# Fitting a minibinder to an NTF2 family protein

The target, a nuclear transport factor 2 family protein from Balneolaceae, posed a problem of mixed chemistry. Its helices and strands presented aromatic and aliphatic side chains, while its loops carried many polar and acidic groups. An 84-residue minibinder had to cover greasy surface without stranding polar atoms away from water.

Target sequence: MKKYLPLILILTIPVSLFAQSDQEEKEILTELIHEFLEGASYNDATTHDRFWAEDLIYTGSNGNRIFKSDIMAGVNQNPDRSVEPETRYSAEEIQIMIFGETAVVAFRLVAEFTDPNEADLNFYNTGTFVKRDGEWRAVAWQATSIPNENE

Starting binder: SEYKKIIDEADEAMKELRKIAEDVVEFMVLQIDQEKYNPARRKANALRAEFKELKKKGEPAKDETAEVAKKLIAAVKKYEAVSQ

A model of the two together, with the target as the first chain:
């Protein structure tokens, strides 16, 4: 004799908090790096203000320890983006590790110049980012100059 | 010799030229007088390129190499001064 199947109890599954996947966050951070370097090529104040956390600790390739206020003292409040910048920044070799709401981003910063007599400059950059109020910002930064042995 | 001393000093000036450029470029901001900065940088780089080419020519270009070396040393000092 067949037994009756129990009535299926349809449970409303609570809406799970859908966290973005690590891959989605890597894509967001990758685009953030490219947008930052585009704006930084124009020394754009809004670009820098969006990118750096208020509690930023920056360690330069010359050993200087600087803060967001030091960076913001040097930015252009009204850049003319129709004028080609003397120095253009880009990122190569972007590597990203996600640890929840903390991320480490490493890349090679390339500075190119309109002056044909000036060779590209390269720096390895590593930044630590924290997501606060839905927004990634750099809280720690280290830059190291890459020697140019052929120049 | 006096020649060797000026060549050695120009070689040190080229190291300083790169160091100054790295220090300025790293911050990705320019807080300096661009009307003075950009021409000083371009002049120093042009003299560096000329000096390197003349050095490759060796002995036949010795007097010209020494003259450009002196100009390069002076141009790097000016570039350093406007990069503060």
């Amino acid at each position: 004799m067949k037994k009756y199947l129990p009535l299926i109890l349809i449970l409303t599954i609570p809406v799970s908090l859908f966290a973005q996947s690590d891959q989605e966050e890597k894509e967001i951070l990758t685009e953030l790096i490219h947008e930052f370097l585009e704006g930084a090529s124009y020394n754009d104040a809004t670009t820098h203000d969006r990118f750096w956390a208020e509690d930023l600790i920056y360690t330069g390739s010359n050993g200087n320890r600087i803060f967001k206020s030091d960076i913001m003292a040097g930015v252009n409040q009204n850049p003319d983006r129709s004028v080609e910048p003397e120095t253009r920044y880009s990122a190569e070799e972007i590597q990203i590790m996600i640890f929840g709401e903390t991320a480490v981003v490493a890349f090679r910063l390339v500075a190119e110049f309109t002056d044909p007599n000036e060779a590209d400059l390269n720096f390895y950059n590593t930044g630590t980012f924290v997501k606060r109020d839905g927004e990634w910002r750099a809280v720690a930064w280290q830059a190291t100059s890459i020697p140019n042995e052929n120049e | 010799s006096e020649y060797k001393k000026i060549i050695d000093e120009a070689d040190e000036a080229m190291k300083e030229l790169r160091k100054i450029a790295e220090d300025v470029v790293e911050f990705m901001v320019l807080q300096i007088d661009q009307e003075k900065y950009n021409p000083a940088r371009r002049k120093a780089n042009a003299l560096r390129a000329e000096f390197k080419e003349l050095k490759k020519k060796g002995e036949p270009a010795k007097d010209e190499t020494a003259e450009v070396a002196k100009k390069l040393i002076a141009a790097v000092k000016k570039y350093e001064a406007v990069s503060q």

All structures and outcomes here were computed predictions, not measurements. Swapped residues always belong to the binder, and their partners to the target.

## 1. F27L+R41K

Binder F27, in helix 1, lay against target Y58 and I66; R41, in helix 2, formed salt bridges with E86 and E118. The predicted verdict was a large loss. No reliable complex emerged. Lysine kept the charge, so arginine's shape or the aromatic ring may have mattered.

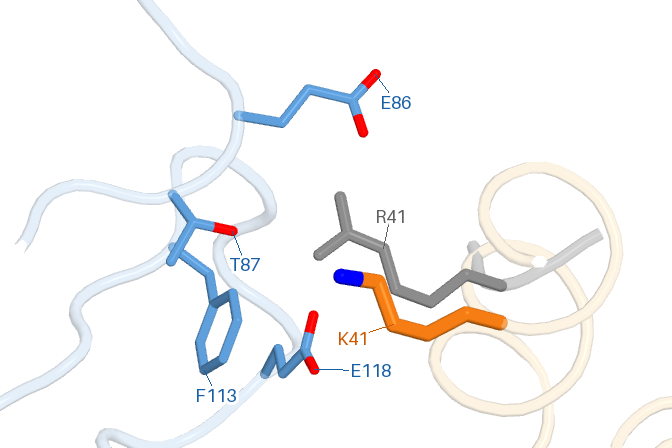
R41K near target E86, F113 and E118, with the old side chain gray, the new one orange and target residues blue. Here and below, any dashes link polar atoms that lie close in one sampled model; the text counts only contacts that most of the models share.

## 2. K19G+R48I

K19 grazed target N62, and R48 hydrogen-bonded to the N117 backbone. Predicted affinity sank below the running best. Neither replacement held a contact, and binder R42 lost its salt bridge to target D115. Glycine may also have loosened helix 1.

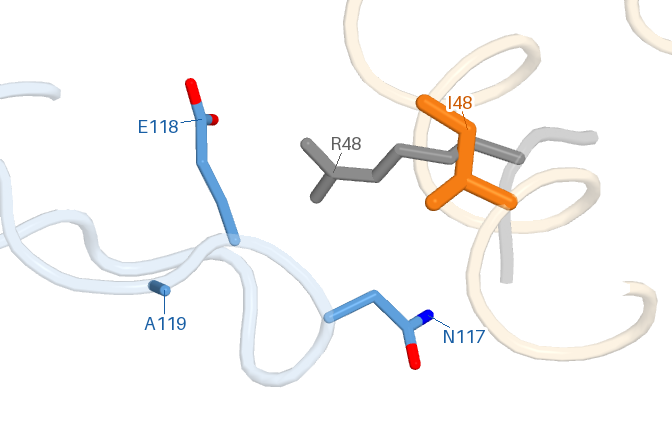
R48I near target N117, E118 and A119.

## 3. A21T+L30F

A21, in helix 1, skimmed target E118 and L121; L30, in the following loop, skimmed N43 and G74. The swaps improved modelled affinity and were carried forward. T21 settled against F113 and L121, and F30 against I71. Either larger side chain could have helped by burying nonpolar surface.

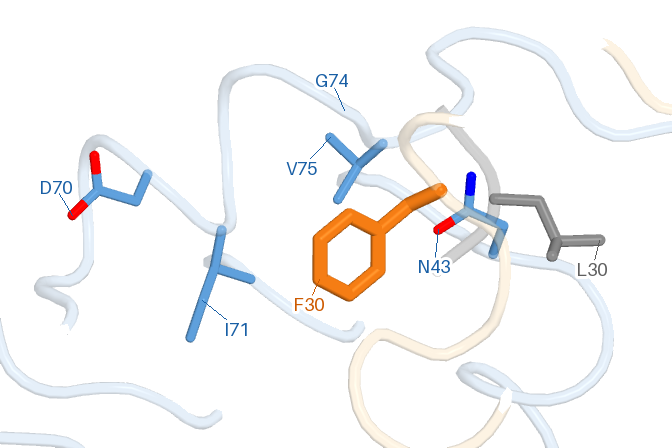
L30F near target N43, I71 and G74.

## 4. F27Y+R42A

F27 touched target I66, while R42 paired with E86 and D115 and hydrogen-bonded to T114. Predicted affinity fell. Y27 added contacts with Y58, G60 and N64, but A42 only brushed D115. The lost salt bridges plausibly outweighed anything tyrosine offered.

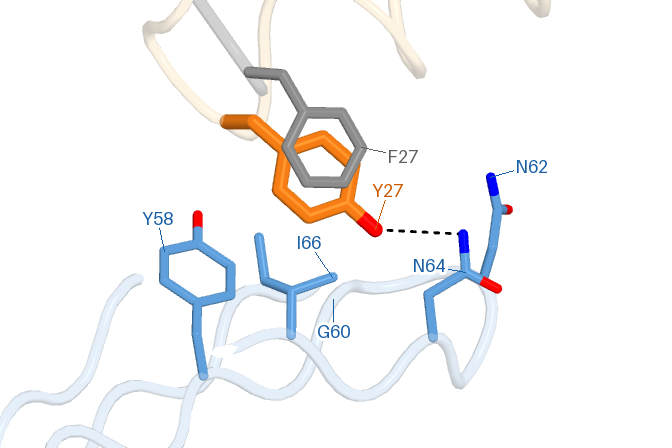
F27Y near target Y58, G60, N64 and I66.

## 5. E26A+I32V

E26, in helix 1, hydrogen-bonded to target Y58 and S61; loop residue I32 had no steady partner. The mutant was computed to stabilize binding and became the running best. A26 touched F123 and bonded to Y58 through its backbone, V32 stayed free, and binder F30 reached target I66. Glutamate's hydrogen bonds may have done little more than repay the cost of burying its charge.

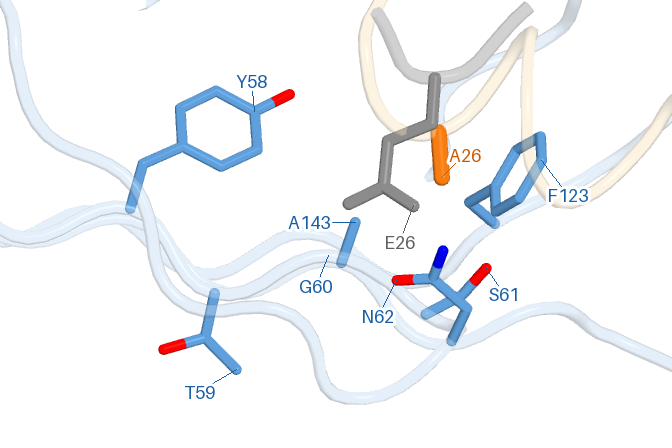
E26A near target Y58, S61 and F123.

## 6. A26I

A26 contacted target Y58 and F123. With isoleucine, binding was expected to persist about unchanged. I26 kept those partners and added A143, while binder V25 traded target L121 for Y89. The site apparently accepted bulk without rewarding it.

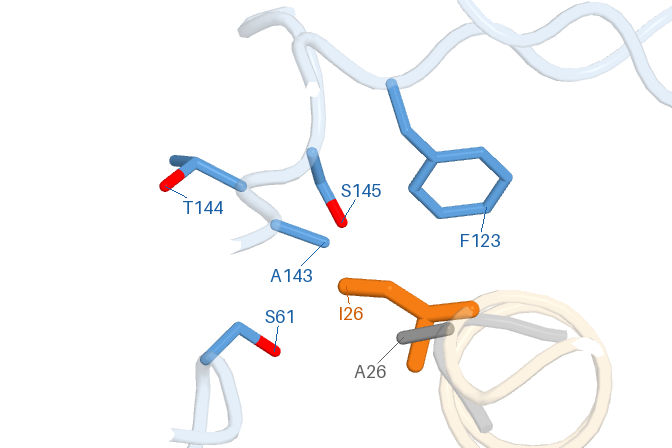
A26I near target S61, F123 and A143.

## 7. R18S+R42Y

R18 lightly touched target N148; R42 paired with E86 and rested against D115. The computed verdict was a loss. S18 found no partner, Y42 offered E86 a neutral hydrogen bond, and binder F30 left target I66 and I71. Removing positive charge near acidic loops was a likely cost.

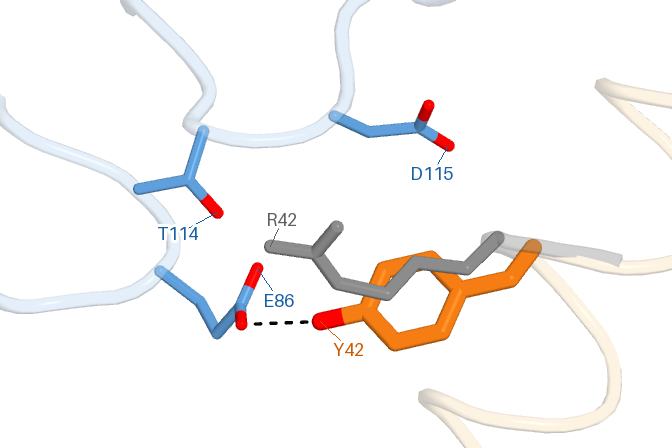
R42Y near target E86, T114 and D115.

## 8. M28L+R41I

Loop residue M28 lay against target F36 and Y89; R41 bridged E86 and E118 and touched F113. Predicted affinity sank far below the running best. The binder could not be placed reliably. Isoleucine cannot form salt bridges, a plausible cause, although leucine may have contributed.

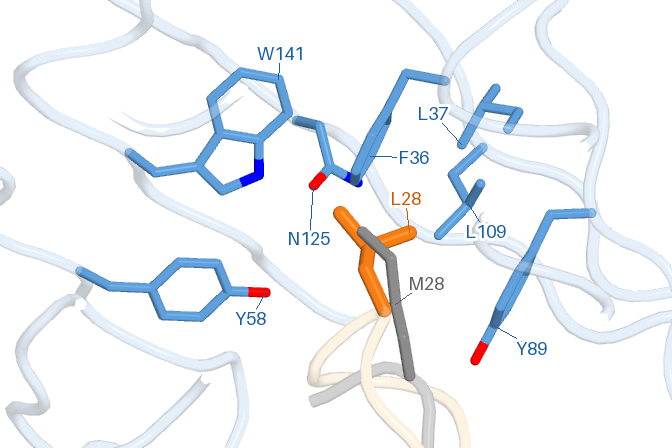
M28L near target F36, Y89 and L109.

## 9. R42E+R48H

R42 paired with target E86, while R48 scarcely reached N117 and E151. Together, the swaps severely compromised modelled affinity. Neither new residue held a contact. Target E86 and D115 probably repelled the incoming glutamate.

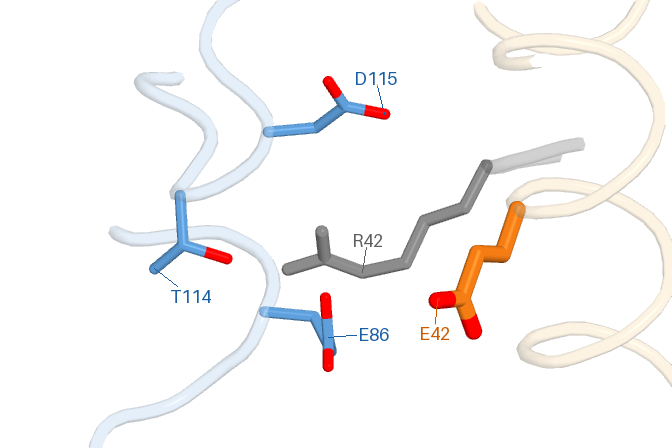
R42E near target E86, T114 and D115.

## 10. M28F

M28 touched target F36 and Y89. Predicted affinity rose, and the swap was kept. F28 retained both partners and reached L37, Y58, L109 and W141. The broad, rigid ring seemed to fill this hydrophobic pocket better than flexible methionine.

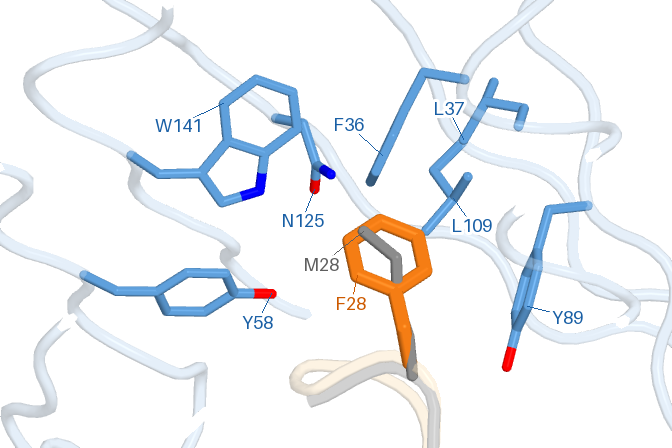
M28F among target F36, L37, Y58, Y89, L109 and W141.

## 11. V24L+F27D

V24 had no lasting contact, whereas F27 covered target Y58, G60, N64 and I66. The mutant was predicted to destabilize binding. L24 remained unengaged, D27 kept only G60, and binder F28 lost target W141. A small charged group was probably poor cover for these strands.

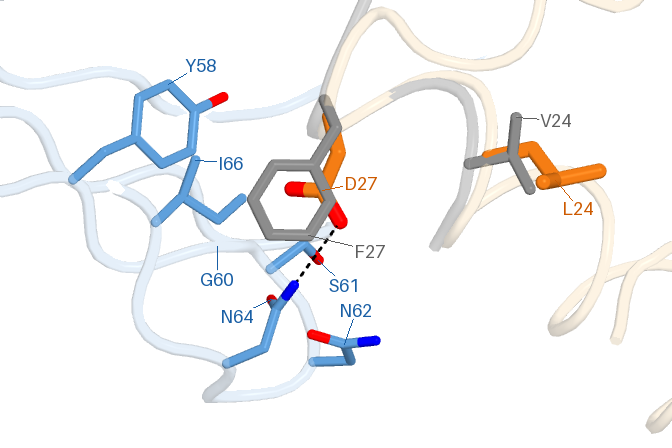
V24L+F27D near target Y58, G60, N64 and I66.

## 12. A26E+V29G

A26 touched target S61 and F123, with a backbone hydrogen bond to Y58; V29 grazed Y89. Binding was expected to strengthen, and both swaps joined the running best. E26 hydrogen-bonded to the side chain and backbone of S61, while G29 still grazed Y89. Binder R18 and K19 gained polar contacts with target E151 and N62, respectively.

Glutamate had now been both removed and restored in favorable pairs, so the accompanying swaps may have mattered. Perhaps glycine let the loop relax.

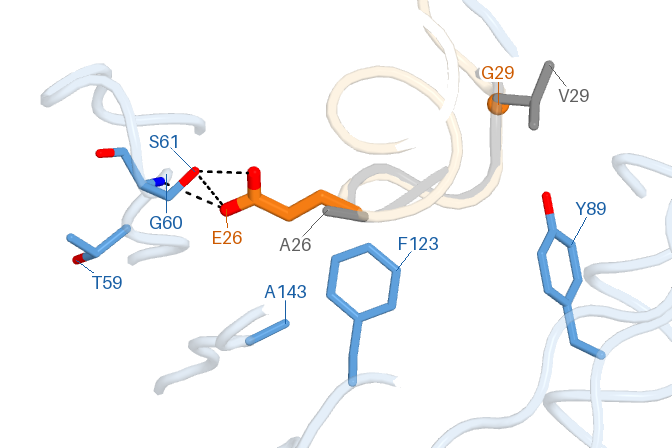
A26E+V29G near target S61, Y89 and F123.

## 13. F28N

F28 sat among target F36, L37, A40, W52, Y89, L109 and W141. The predicted verdict was a heavy loss. N28 made no steady contact. A short polar amide presumably could neither fill the pocket nor make up for the water it would shed there.

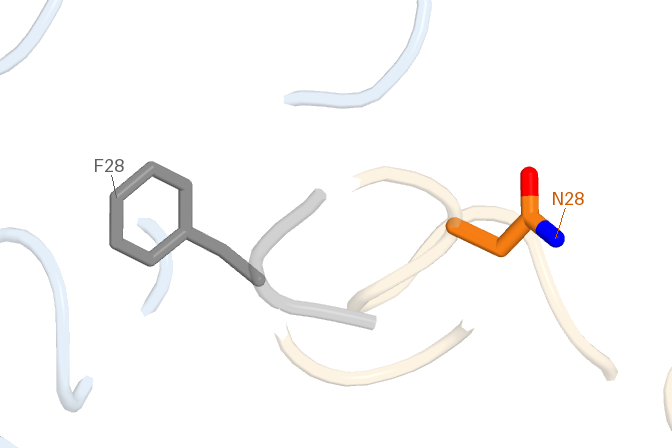
F28N, with the old binder laid onto the new pose and no target residue close enough to draw.

## 14. R18Y+E22Q

R18 touched target N148 and paired with E151; E22 lay against L121 and F123 and hydrogen-bonded to S145. Predicted affinity stayed about level with the running best. Y18 gained L121 and a hydrogen bond to the N148 backbone, while Q22 kept only L121. New contacts may have offset lost ones.

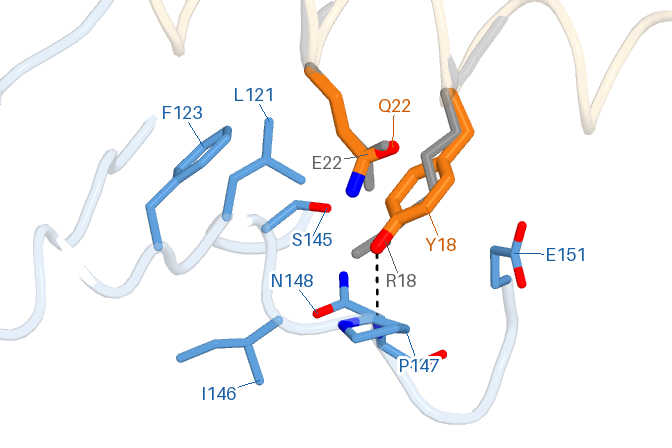
R18Y+E22Q near target L121, F123, S145, N148 and E151.

## 15. K19L

K19 hydrogen-bonded to target N62. Leucine roughly conserved modelled affinity. L19 had no steady partner, suggesting that the bond had been worth little against competing water.

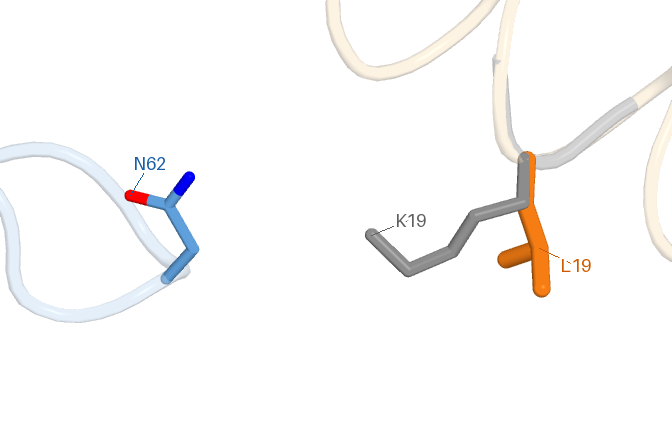
K19L near target N62.

## 16. E26M+R41Y

E26 hydrogen-bonded to target S61, and R41 bridged E86 and E118. Predicted affinity fell steeply. No trustworthy binding arrangement emerged. Position 26 had tolerated nonpolar residues, making arginine's removal the likelier cause.

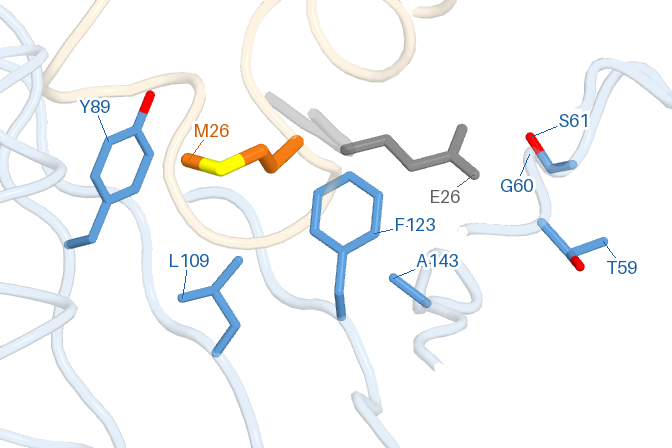
E26M, laid onto the earlier design's pose, near target S61, F123 and A143.

## 17. F30H

F30 rested against target I66 and I71. The swap was computed to be neutral for binding. H30 kept only I71, so covering I66 from this position seemed dispensable.

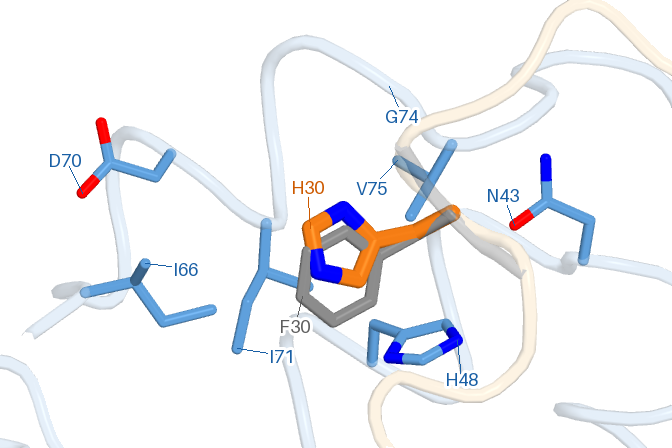
F30H near target I66 and I71.

## 18. F30S

Serine replaced the same ring beside target I66 and I71. Binding was expected to remain about the same. S30 made only glancing contacts, while binder Q31 hydrogen-bonded to the target D70 backbone. Either neighbors compensated or the ring had contributed little.

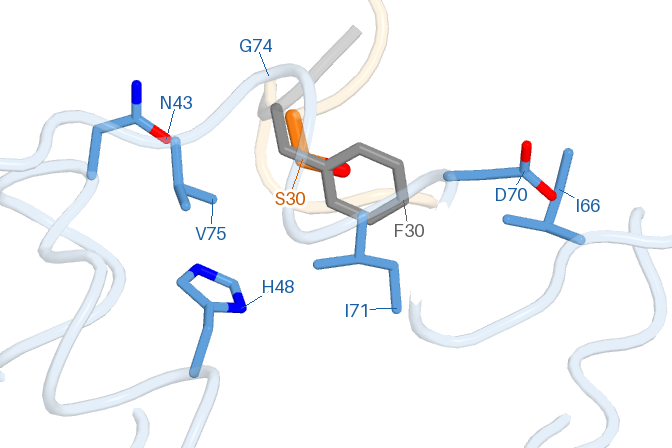
F30S near target I66, D70 and I71.

## 19. F28V+R41T

F28 filled the target's hydrophobic pocket, and R41 paired with E86 and E118. The computed verdict was a large loss. V28 reached only A40 and Y89, and T41 merely brushed D115 and E118. Both were probably too short, and threonine also lacked the charge.

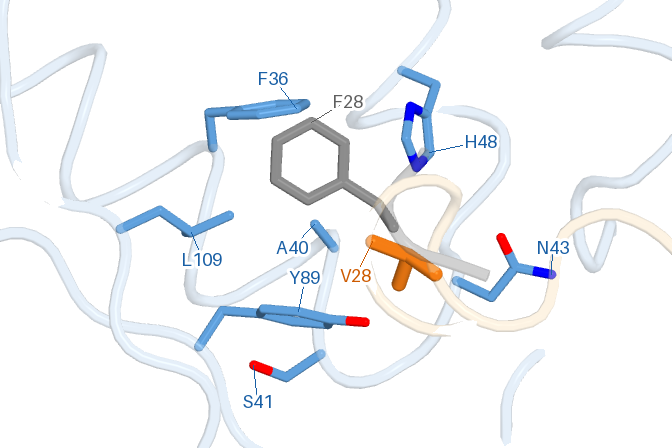
F28V near target F36, A40, Y89 and L109.

## The resulting design

Mutant 12 was the overall best, predicted to bind far better than the start. It carried A21T+M28F+V29G+L30F+I32V, with position 26 back at glutamate.

Final binder: SEYKKIIDEADEAMKELRKITEDVVEFFGFQVDQEKYNPARRKANALRAEFKELKKKGEPAKDETAEVAKKLIAAVKKYEAVSQ

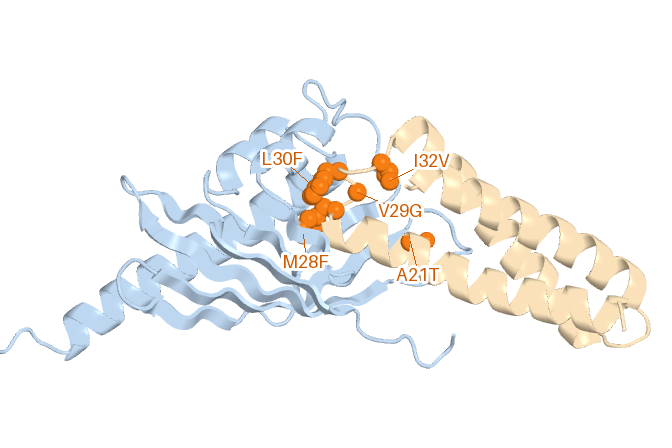
The final complex, with the target pale blue, the binder pale orange and side chains that differ from the start as orange spheres.

## What this target wanted

The predictions most clearly favored a large hydrophobic side chain at binder position 28: in single swaps, phenylalanine beat methionine, and asparagine fared far worse than phenylalanine. They also favored an aromatic ring at 27, over target Y58 and I66, and arginines at 41 and 42, facing target E86, D115 and E118. That evidence came from paired swaps, although every mutant lacking R41 fared far worse, even with lysine.

Binder T21 and V25 supplied packing around target L121, while positions 19, 26 and 30 tolerated varied chemistry. The predictions argued against small or polar residues at 28, acids at 27 or 42, and giving up the arginines beside the target's acidic loops.